# A nanobody against a bacterial methyltransferase-domain protein

An arginine, able to pair with acids, donate hydrogen bonds and offer a long aliphatic stem for packing, marks this site on a bacterial methyltransferase type 11 domain-containing protein. It lies in a loop just before a short strand.

Target sequence: MREAIVDYVKWALEHFSYEEPILDTCAGWEPNYYQPLFPGKRYIKQDMQEFDPPCIDILCDITDMKPVSDKSIGLVLNLESLEHIPYPQKAIDEIYRVLKPEGLLILTTVMHFKIHHAPKDYWRFTPEGIELLLRRFKILDCSLEGDLKRPKGIWVIAQKTSQPEEWGKLPVLRVVKSDDRFSEKMKRRMKRIIPKKNKK

Starting nanobody: DVQLVESGGGLVQAGGSLGLSCAASGTDFKIIIAGWYRQAPGKQREMVATSVSERSINYADSAKGRFTISRDNAKNTVYLQMNSLKPEDTAVYYCNYFIIGSDGKFDDYWGQGTQVTVSS

Folding the sequences together gives this model.
Amino acid sequence: MREAIVDYVKWALEHFSYEEPILDTCAGWEPNYYQPLFPGKRYIKQDMQEFDPPCIDILCDITDMKPVSDKSIGLVLNLESLEHIPYPQKAIDEIYRVLKPEGLLILTTVMHFKIHHAPKDYWRFTPEGIELLLRRFKILDCSLEGDLKRPKGIWVIAQKTSQPEEWGKLPVLRVVKSDDRFSEKMKRRMKRIIPKKNKK
Amino acid sequence: DVQLVESGGGLVQAGGSLGLSCAASGTDFKIIIAGWYRQAPGKQREMVATSVSERSINYADSAKGRFTISRDNAKNTVYLQMNSLKPEDTAVYYCNYFIIGSDGKFDDYWGQGTQVTVSS
Repeated sequence: MREAIVDYVKWALEHFSYEEPILDTCAGWEPNYYQPLFPGKRYIKQDMQEFDPPCIDILCDITDMKPVSDKSIGLVLNLESLEHIPYPQKAIDEIYRVLKPEGLLILTTVMHFKIHHAPKDYWRFTPEGIELLLRRFKILDCSLEGDLKRPKGIWVIAQKTSQPEEWGKLPVLRVVKSDDRFSEKMKRRMKRIIPKKNKK
Repeated sequence: DVQLVESGGGLVQAGGSLGLSCAASGTDFKIIIAGWYRQAPGKQREMVATSVSERSINYADSAKGRFTISRDNAKNTVYLQMNSLKPEDTAVYYCNYFIIGSDGKFDDYWGQGTQVTVSS
């Protein structure tokens, strides 16, 4: 878990409205670092697999979320997961389906980042790739982590609106400071392995 | 339909303890969140404790260290153990279940409430 992602979600909650319930998609194994940002709110965890001990509320494939009805979710989190989803457009289409009118999506993914398996590592998306996937959303924010040309991460806030003239257009891109905080030792090793210009 | 049966309220002296329970019955649903809320006269209903799982438990600041929420999933029952009770804990206590139905829709079910009165 990257602390920068937690900080981005915090920032999003301070700047944009959302409704309950919150669906944390591809939530993964504990500890859950995002649920504490929603005290007293209806927070639901989805994943395609269960863990030991059990921690997932809705077991399903994100590309086919049959247990979840249309227009039932106020806020979807899809954090550090999209690159591991074999059919990312299908996942985005399902997120769109389950979102209420005016519902919010917070999505983060990596771009200039080493190959990692969790369980498979399929994709790297450019900002225009994200724009294409979100063609049915109003894109409220697109933040590039660290660098305009080689961002480590691409962080997005999108809204399901009824105004098609607003859809599928990247806003002015923001370059935000890279946050190096991971779990202690692993995060520092990953930072030092990823080549940045200041190492050469 | 989901039906909730609350029990365990009553009158207790300050410093005392009470245990509340809330059993859910019905078919074709899964409990996502179970919780306890309270409402004192003239105040808004407030969260006391919620449980998503044994590892995802949240308490109001006023309840931390004194109250313990627990669940028995086999009985669809949530409990609230209240210790070191204070007069300001006097309120009607409501259980709440946030559920997903087999139709994929989310809904909240509330108990009718049980009075807890803490005397000086």

Both chains are numbered sequentially, without an antibody scheme, and all mutations are the nanobody's. Every structure and change in binding described here is computed, not measured.

Initially, nanobody I33, F98 and D108 meet that arginine, target R42, while F106 rests on target I44, I58, S72 and I73. Each candidate derives from the best design so far, the incumbent, and is compared with it.

## R55K/G104R

R55 in CDR2 lies against target P53, and G104 in CDR3 hydrogen-bonds through its backbone to target S69. The R55K/G104R variant is predicted to bind worse and is dropped. Its placement is uncertain. Arginine may crowd the backbone approach that glycine allows, but neither mutation is isolated.

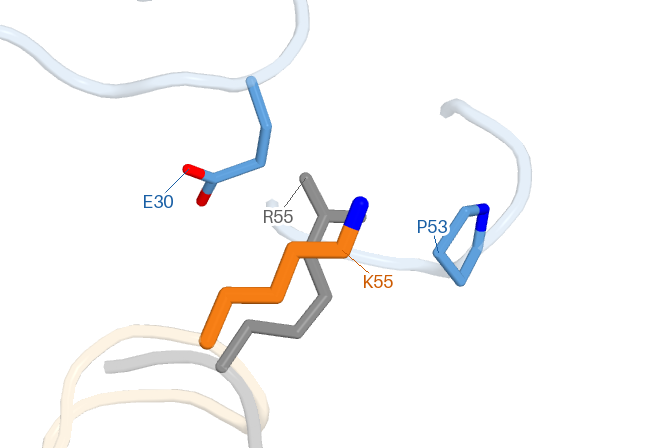
R55K overlaid on the earlier pose, with the old side chain gray, the new one orange, and target E30 and P53 blue. The close-ups each come from a single predicted structure, whose polar contacts are dashed; the discussion ignores those that don't recur across predictions.

## N58Y

N58 in CDR2 makes no lasting contact. The verdict on N58Y is improved predicted binding, and it becomes the incumbent. The larger tyrosine only grazes target Q35, too little to explain the gain convincingly.

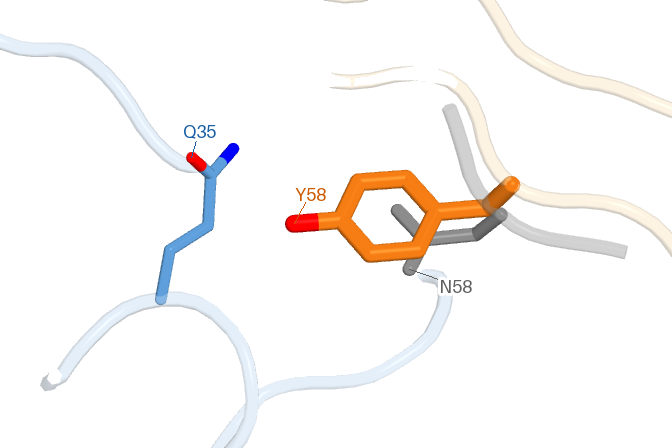
N58Y beside target Q35.

## R55G/Y58N

R55 now pairs with target E30 besides touching P53, while Y58 skims Q35. The computed effect of R55G/Y58N is unfavorable. Neither replacement holds a contact, and the lost salt bridge and the reversal of N58Y could both contribute.

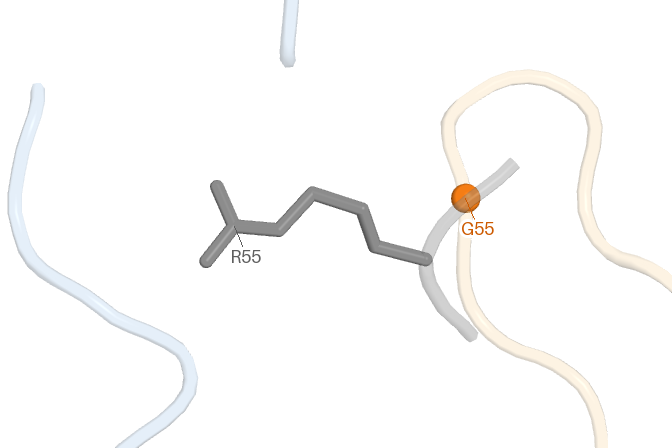
R55G, with the old binder overlaid on the new pose and no target residue near enough to draw.

## K105S

K105 in CDR3 brushes target S69. Judged against the incumbent, K105S greatly diminishes predicted binding. No reliable pose emerges, which the loss of so faint a contact does not explain.

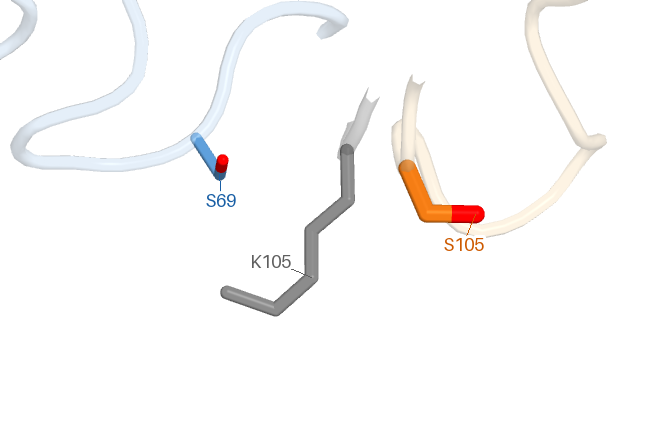
K105S overlaid on the earlier pose, near target S69.

## V52D/R55G

In CDR2, V52 lightly meets target Q35 and Y43, and R55 engages target E30 and P53. For predicted binding, V52D/R55G is strongly beneficial, and both mutations are carried forward. D52 only grazes Q35 and G55 has no steady partner, but the nanobody shifts. Its K30 and E54 form salt bridges with target D57 and K45, while G104 releases target S69. The gain probably comes from this repositioning.

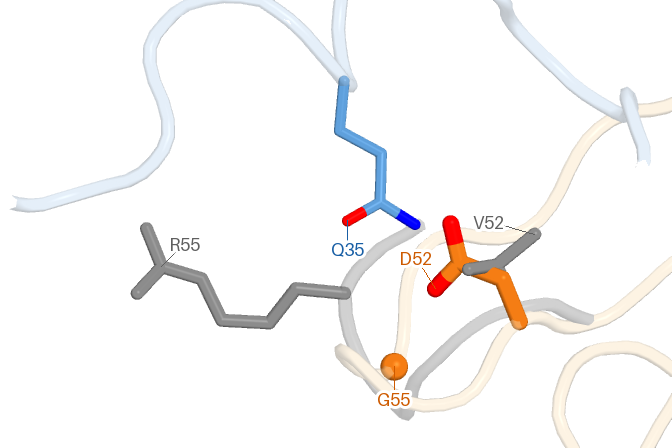
V52D/R55G near target Q35, with the old binder overlaid on the new pose.

## I33D/K105Q

I33 in CDR1 sits against target G40 and R42, and K105 skims target P67 and S69. The I33D/K105Q variant is expected to bind far worse, and cannot be placed with confidence. Burying a carboxylate may be costly even near arginine, though K105Q could share the blame.

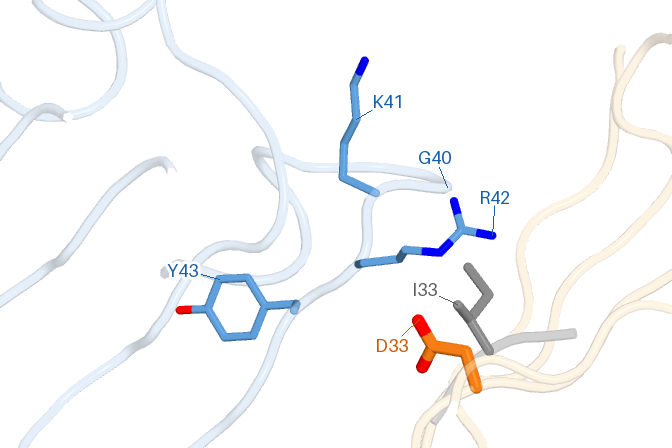
I33D beside target G40, K41, R42 and Y43.

## D52P/F98L

D52 brushes target Q35, while F98 in CDR3 covers target P21, R42 and I44. The result for D52P/F98L is much poorer predicted binding. The pose shifts, P52 has no stable contact, L98 misses P21, and nanobody K30 and Y37 lose their bonds to target D57 and R42. Leucine may cover too little surface, or proline may distort CDR2.

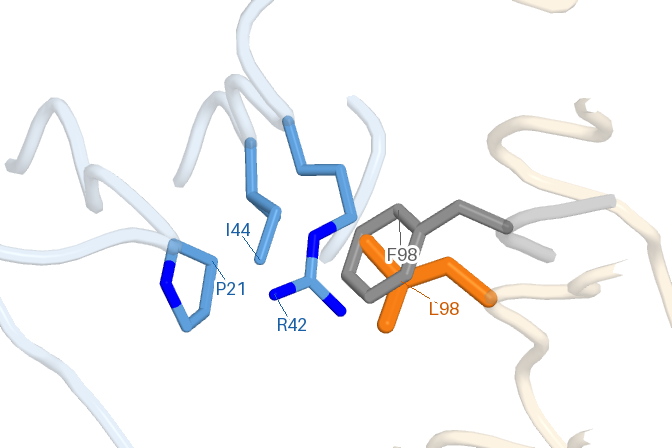
F98L against target P21, R42 and I44.

## E54Q/D108S

E54 in CDR2 and D108 in CDR3 form salt bridges with target K45 and R42, respectively. The modelled effect of E54Q/D108S is strongly unfavorable. Q54 hydrogen-bonds to the target C55 backbone and S108 to R42, but both ion pairs vanish, as does that of nanobody K30. Neutral hydrogen bonds appear to be poor substitutes here.

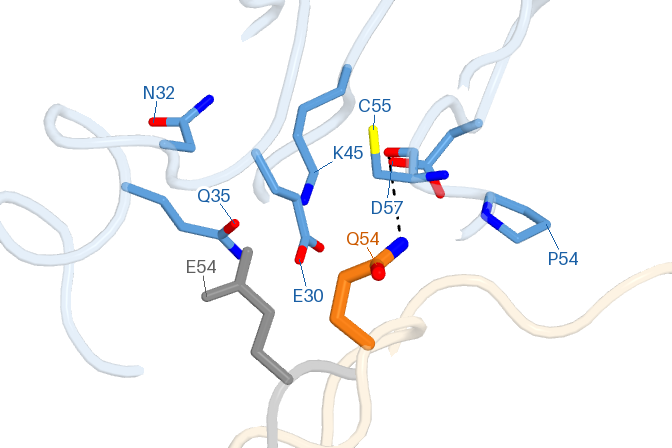
E54Q among target residues including Q35, K45, C55 and D57.

## I33T/S53K

I33 contacts target G40 and R42, while S53 in CDR2 has no regular partner. Against the incumbent, I33T/S53K improves predicted binding and takes its place. T33 stays on R42, K53 forms a salt bridge with target D57, and nanobody T50 hydrogen-bonds to the G40 backbone. The added ion pair and the smaller residue at 33 may both help.

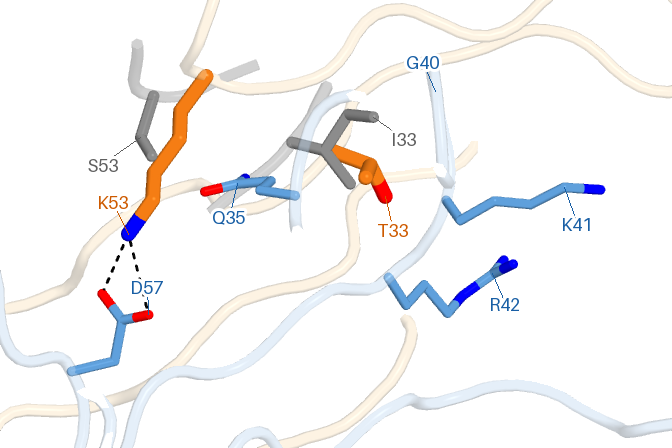
I33T/S53K with target Q35, G40, K41, R42 and D57.

## K105Y

K105 now rests on target P67. As far as predicted binding goes, K105Y is highly detrimental. Without a dependable pose the cause is unclear, though a rigid ring may fit poorly where flexible lysine lies.

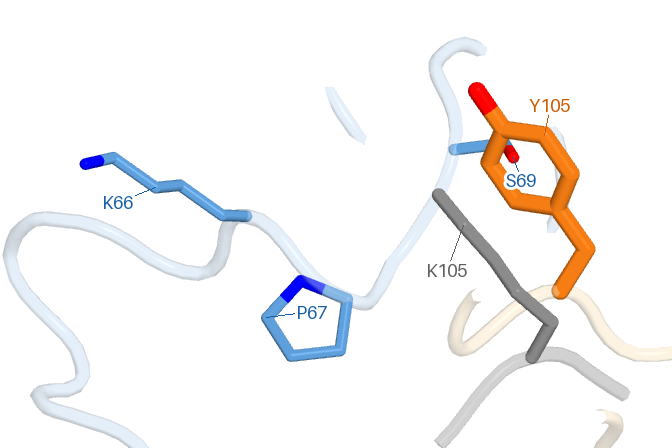
K105Y near target K66, P67 and S69.

## T33Q

T33 lies against target R42. The T33Q variant is predicted to bind far worse. Glutamine reaches the target K41 backbone, but the pose shifts and nanobody K30, I32 and T50 lose existing contacts despite new hydrogen bonds elsewhere. The position seems to suit a compact, branched side chain such as threonine or isoleucine.

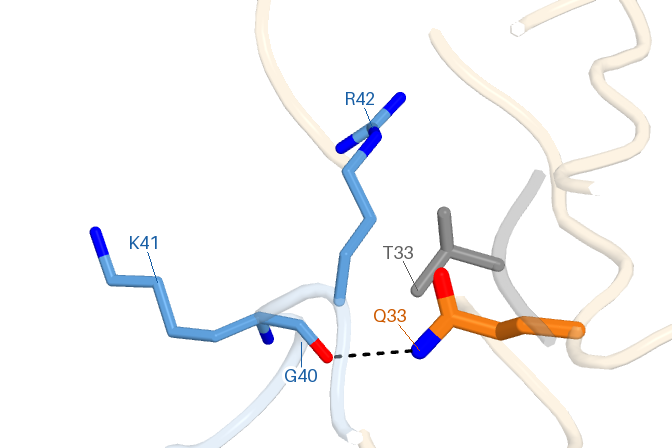
T33Q beside target G40, K41 and R42.

## F98S/D108M

F98 spans target P21, R42 and I44, and D108 pairs with R42. The outcome for F98S/D108M is much weaker computed binding. In a shifted pose, S98 scarcely reaches R42, while M108 settles on P21 and R42. Methionine's packing apparently cannot replace both a ring and a charge.

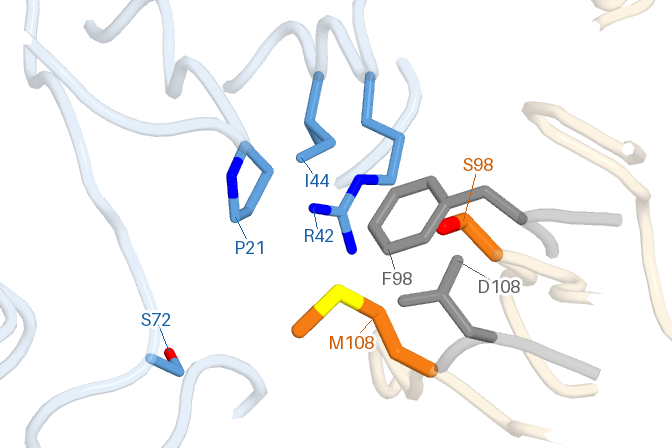
F98S/D108M with target P21, R42, I44 and S72.

## I100R

I100 in CDR3 touches target I44 and D57. The predicted effect of I100R is sharply unfavorable, and no trustworthy pose results. Although D57 offers an opposite charge, arginine probably sacrifices nonpolar packing on I44.

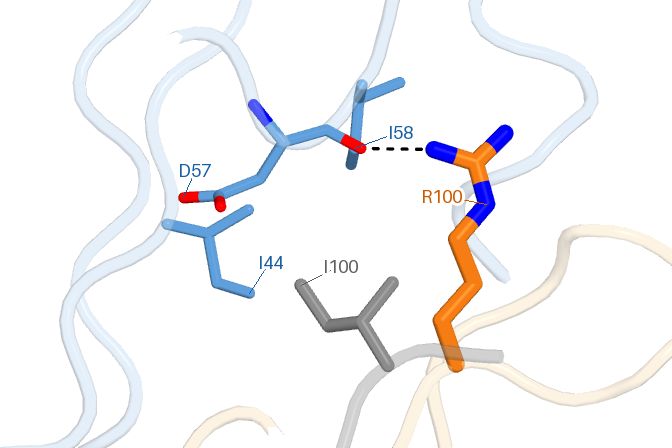
I100R near target I44, D57 and I58.

## K105S on the present incumbent

K105 lies on target P67. Judged against this incumbent, K105S leaves predicted binding about the same and is not adopted. Serine keeps a faint contact with P67. Since the same mutation fared badly earlier, tolerance here seems to depend on the rest of the interface.

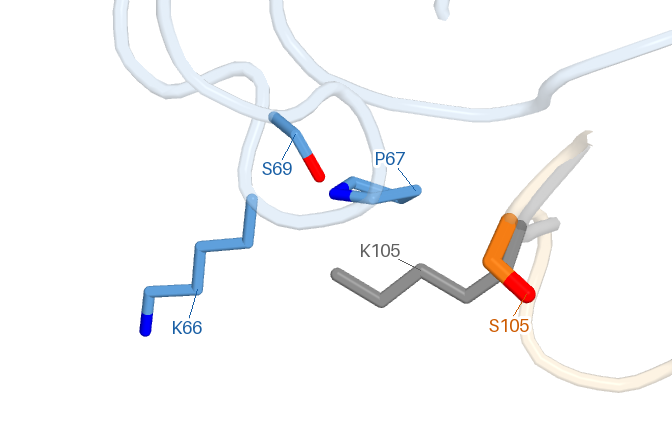
K105S beside target K66, P67 and S69.

## I32V/F98Y

I32 in CDR1 rests on target R42, which F98 also covers along with P21 and I44. For modelled binding, I32V/F98Y is severely detrimental. Y98 keeps all three partners, but V32 merely grazes target Y43, and nanobody K30, Y37 and I100 each lose a contact. Either the shorter side chain or the added hydroxyl could unsettle the packing.

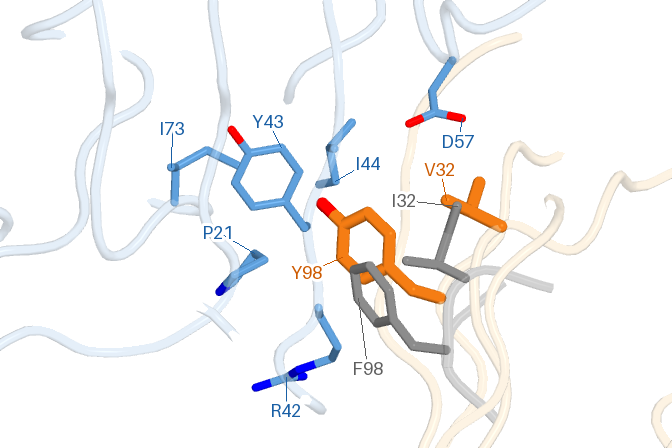
I32V/F98Y among target residues including P21, R42, Y43 and I44.

## I32W/F106M

I32 contacts target R42, and F106 in CDR3 nestles among target I44, I58, V68, S72 and I73. The I32W/F106M variant is expected to bind far worse, and its position is unresolved. Tryptophan may be too bulky, or methionine may fill the hydrophobic patch less well than a ring.

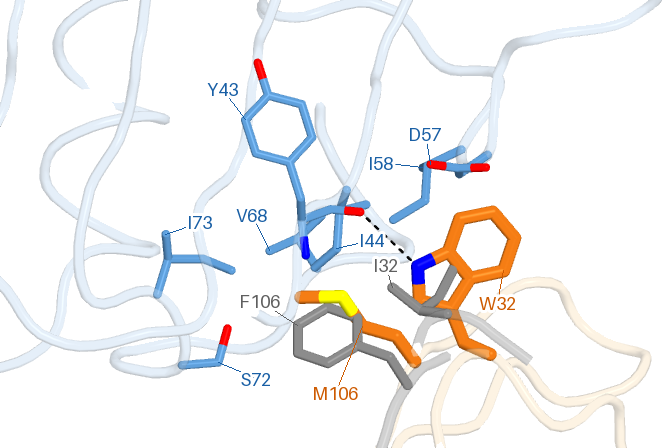
I32W/F106M among target residues including I44, I58, V68 and I73.

## D52Y/E54P

D52 now hydrogen-bonds to the target G40 backbone, and E54 leans on target Q35. The verdict on D52Y/E54P is essentially unchanged predicted binding, so the incumbent stays. Y52 packs against target Q35 and Y43 and bonds to the G40 and K41 backbones, while P54 meets target E30, P53 and C55. These gains may be offset as the shifted pose costs nanobody K30 its salt bridge and pulls I32 and T33 off target R42.

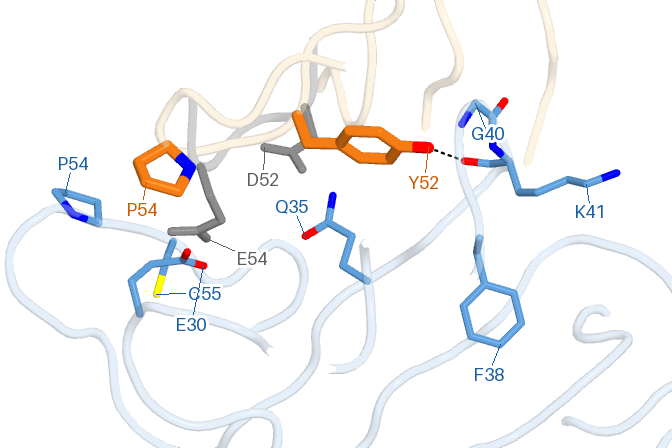
D52Y/E54P near target E30, Q35, G40, K41 and C55, with the old binder overlaid on the new pose.

## What the target asks of a binder

The best design carries I33T, V52D, S53K, R55G and N58Y. It is predicted to bind far better than the starting nanobody, with a confidently modelled interface.

Final sequence: DVQLVESGGGLVQAGGSLGLSCAASGTDFKIITAGWYRQAPGKQREMVATSDKEGSIYYADSAKGRFTISRDNAKNTVYLQMNSLKPEDTAVYYCNYFIIGSDGKFDDYWGQGTQVTVSS

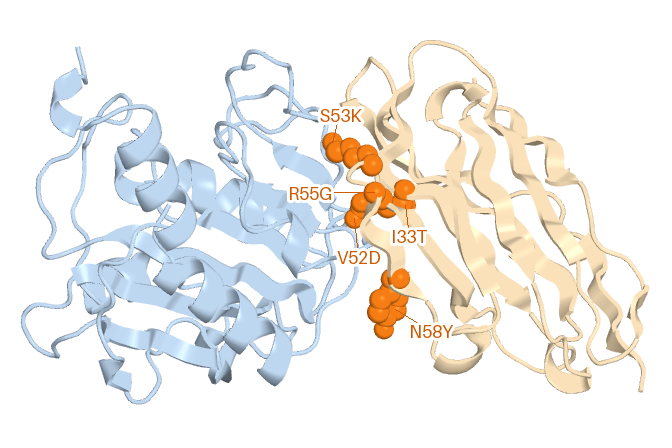
The final complex, with the target pale blue, the nanobody pale orange and the mutated side chains as orange spheres.

The predictions favor surrounding target R42 with an acid at nanobody position 108, hydrogen bonds from Y37 and N96, and packing from I32, T33 and F98. They also favor nonpolar cover for target I44 and its neighbors, supplied by F98, I100 and F106. Lysines at 30 and 53 complement target D57, while T50 and D52 bond to the target G40 backbone. Positions 52 and 54 can accept quite different chemistry when changed together.

The clearest things to avoid, each predicted to be harmful alone, are glutamine at 33, arginine at 100 and tyrosine at 105. Replacing I32, F98, F106 or D108 also looks unpromising, although that evidence comes only from paired mutations.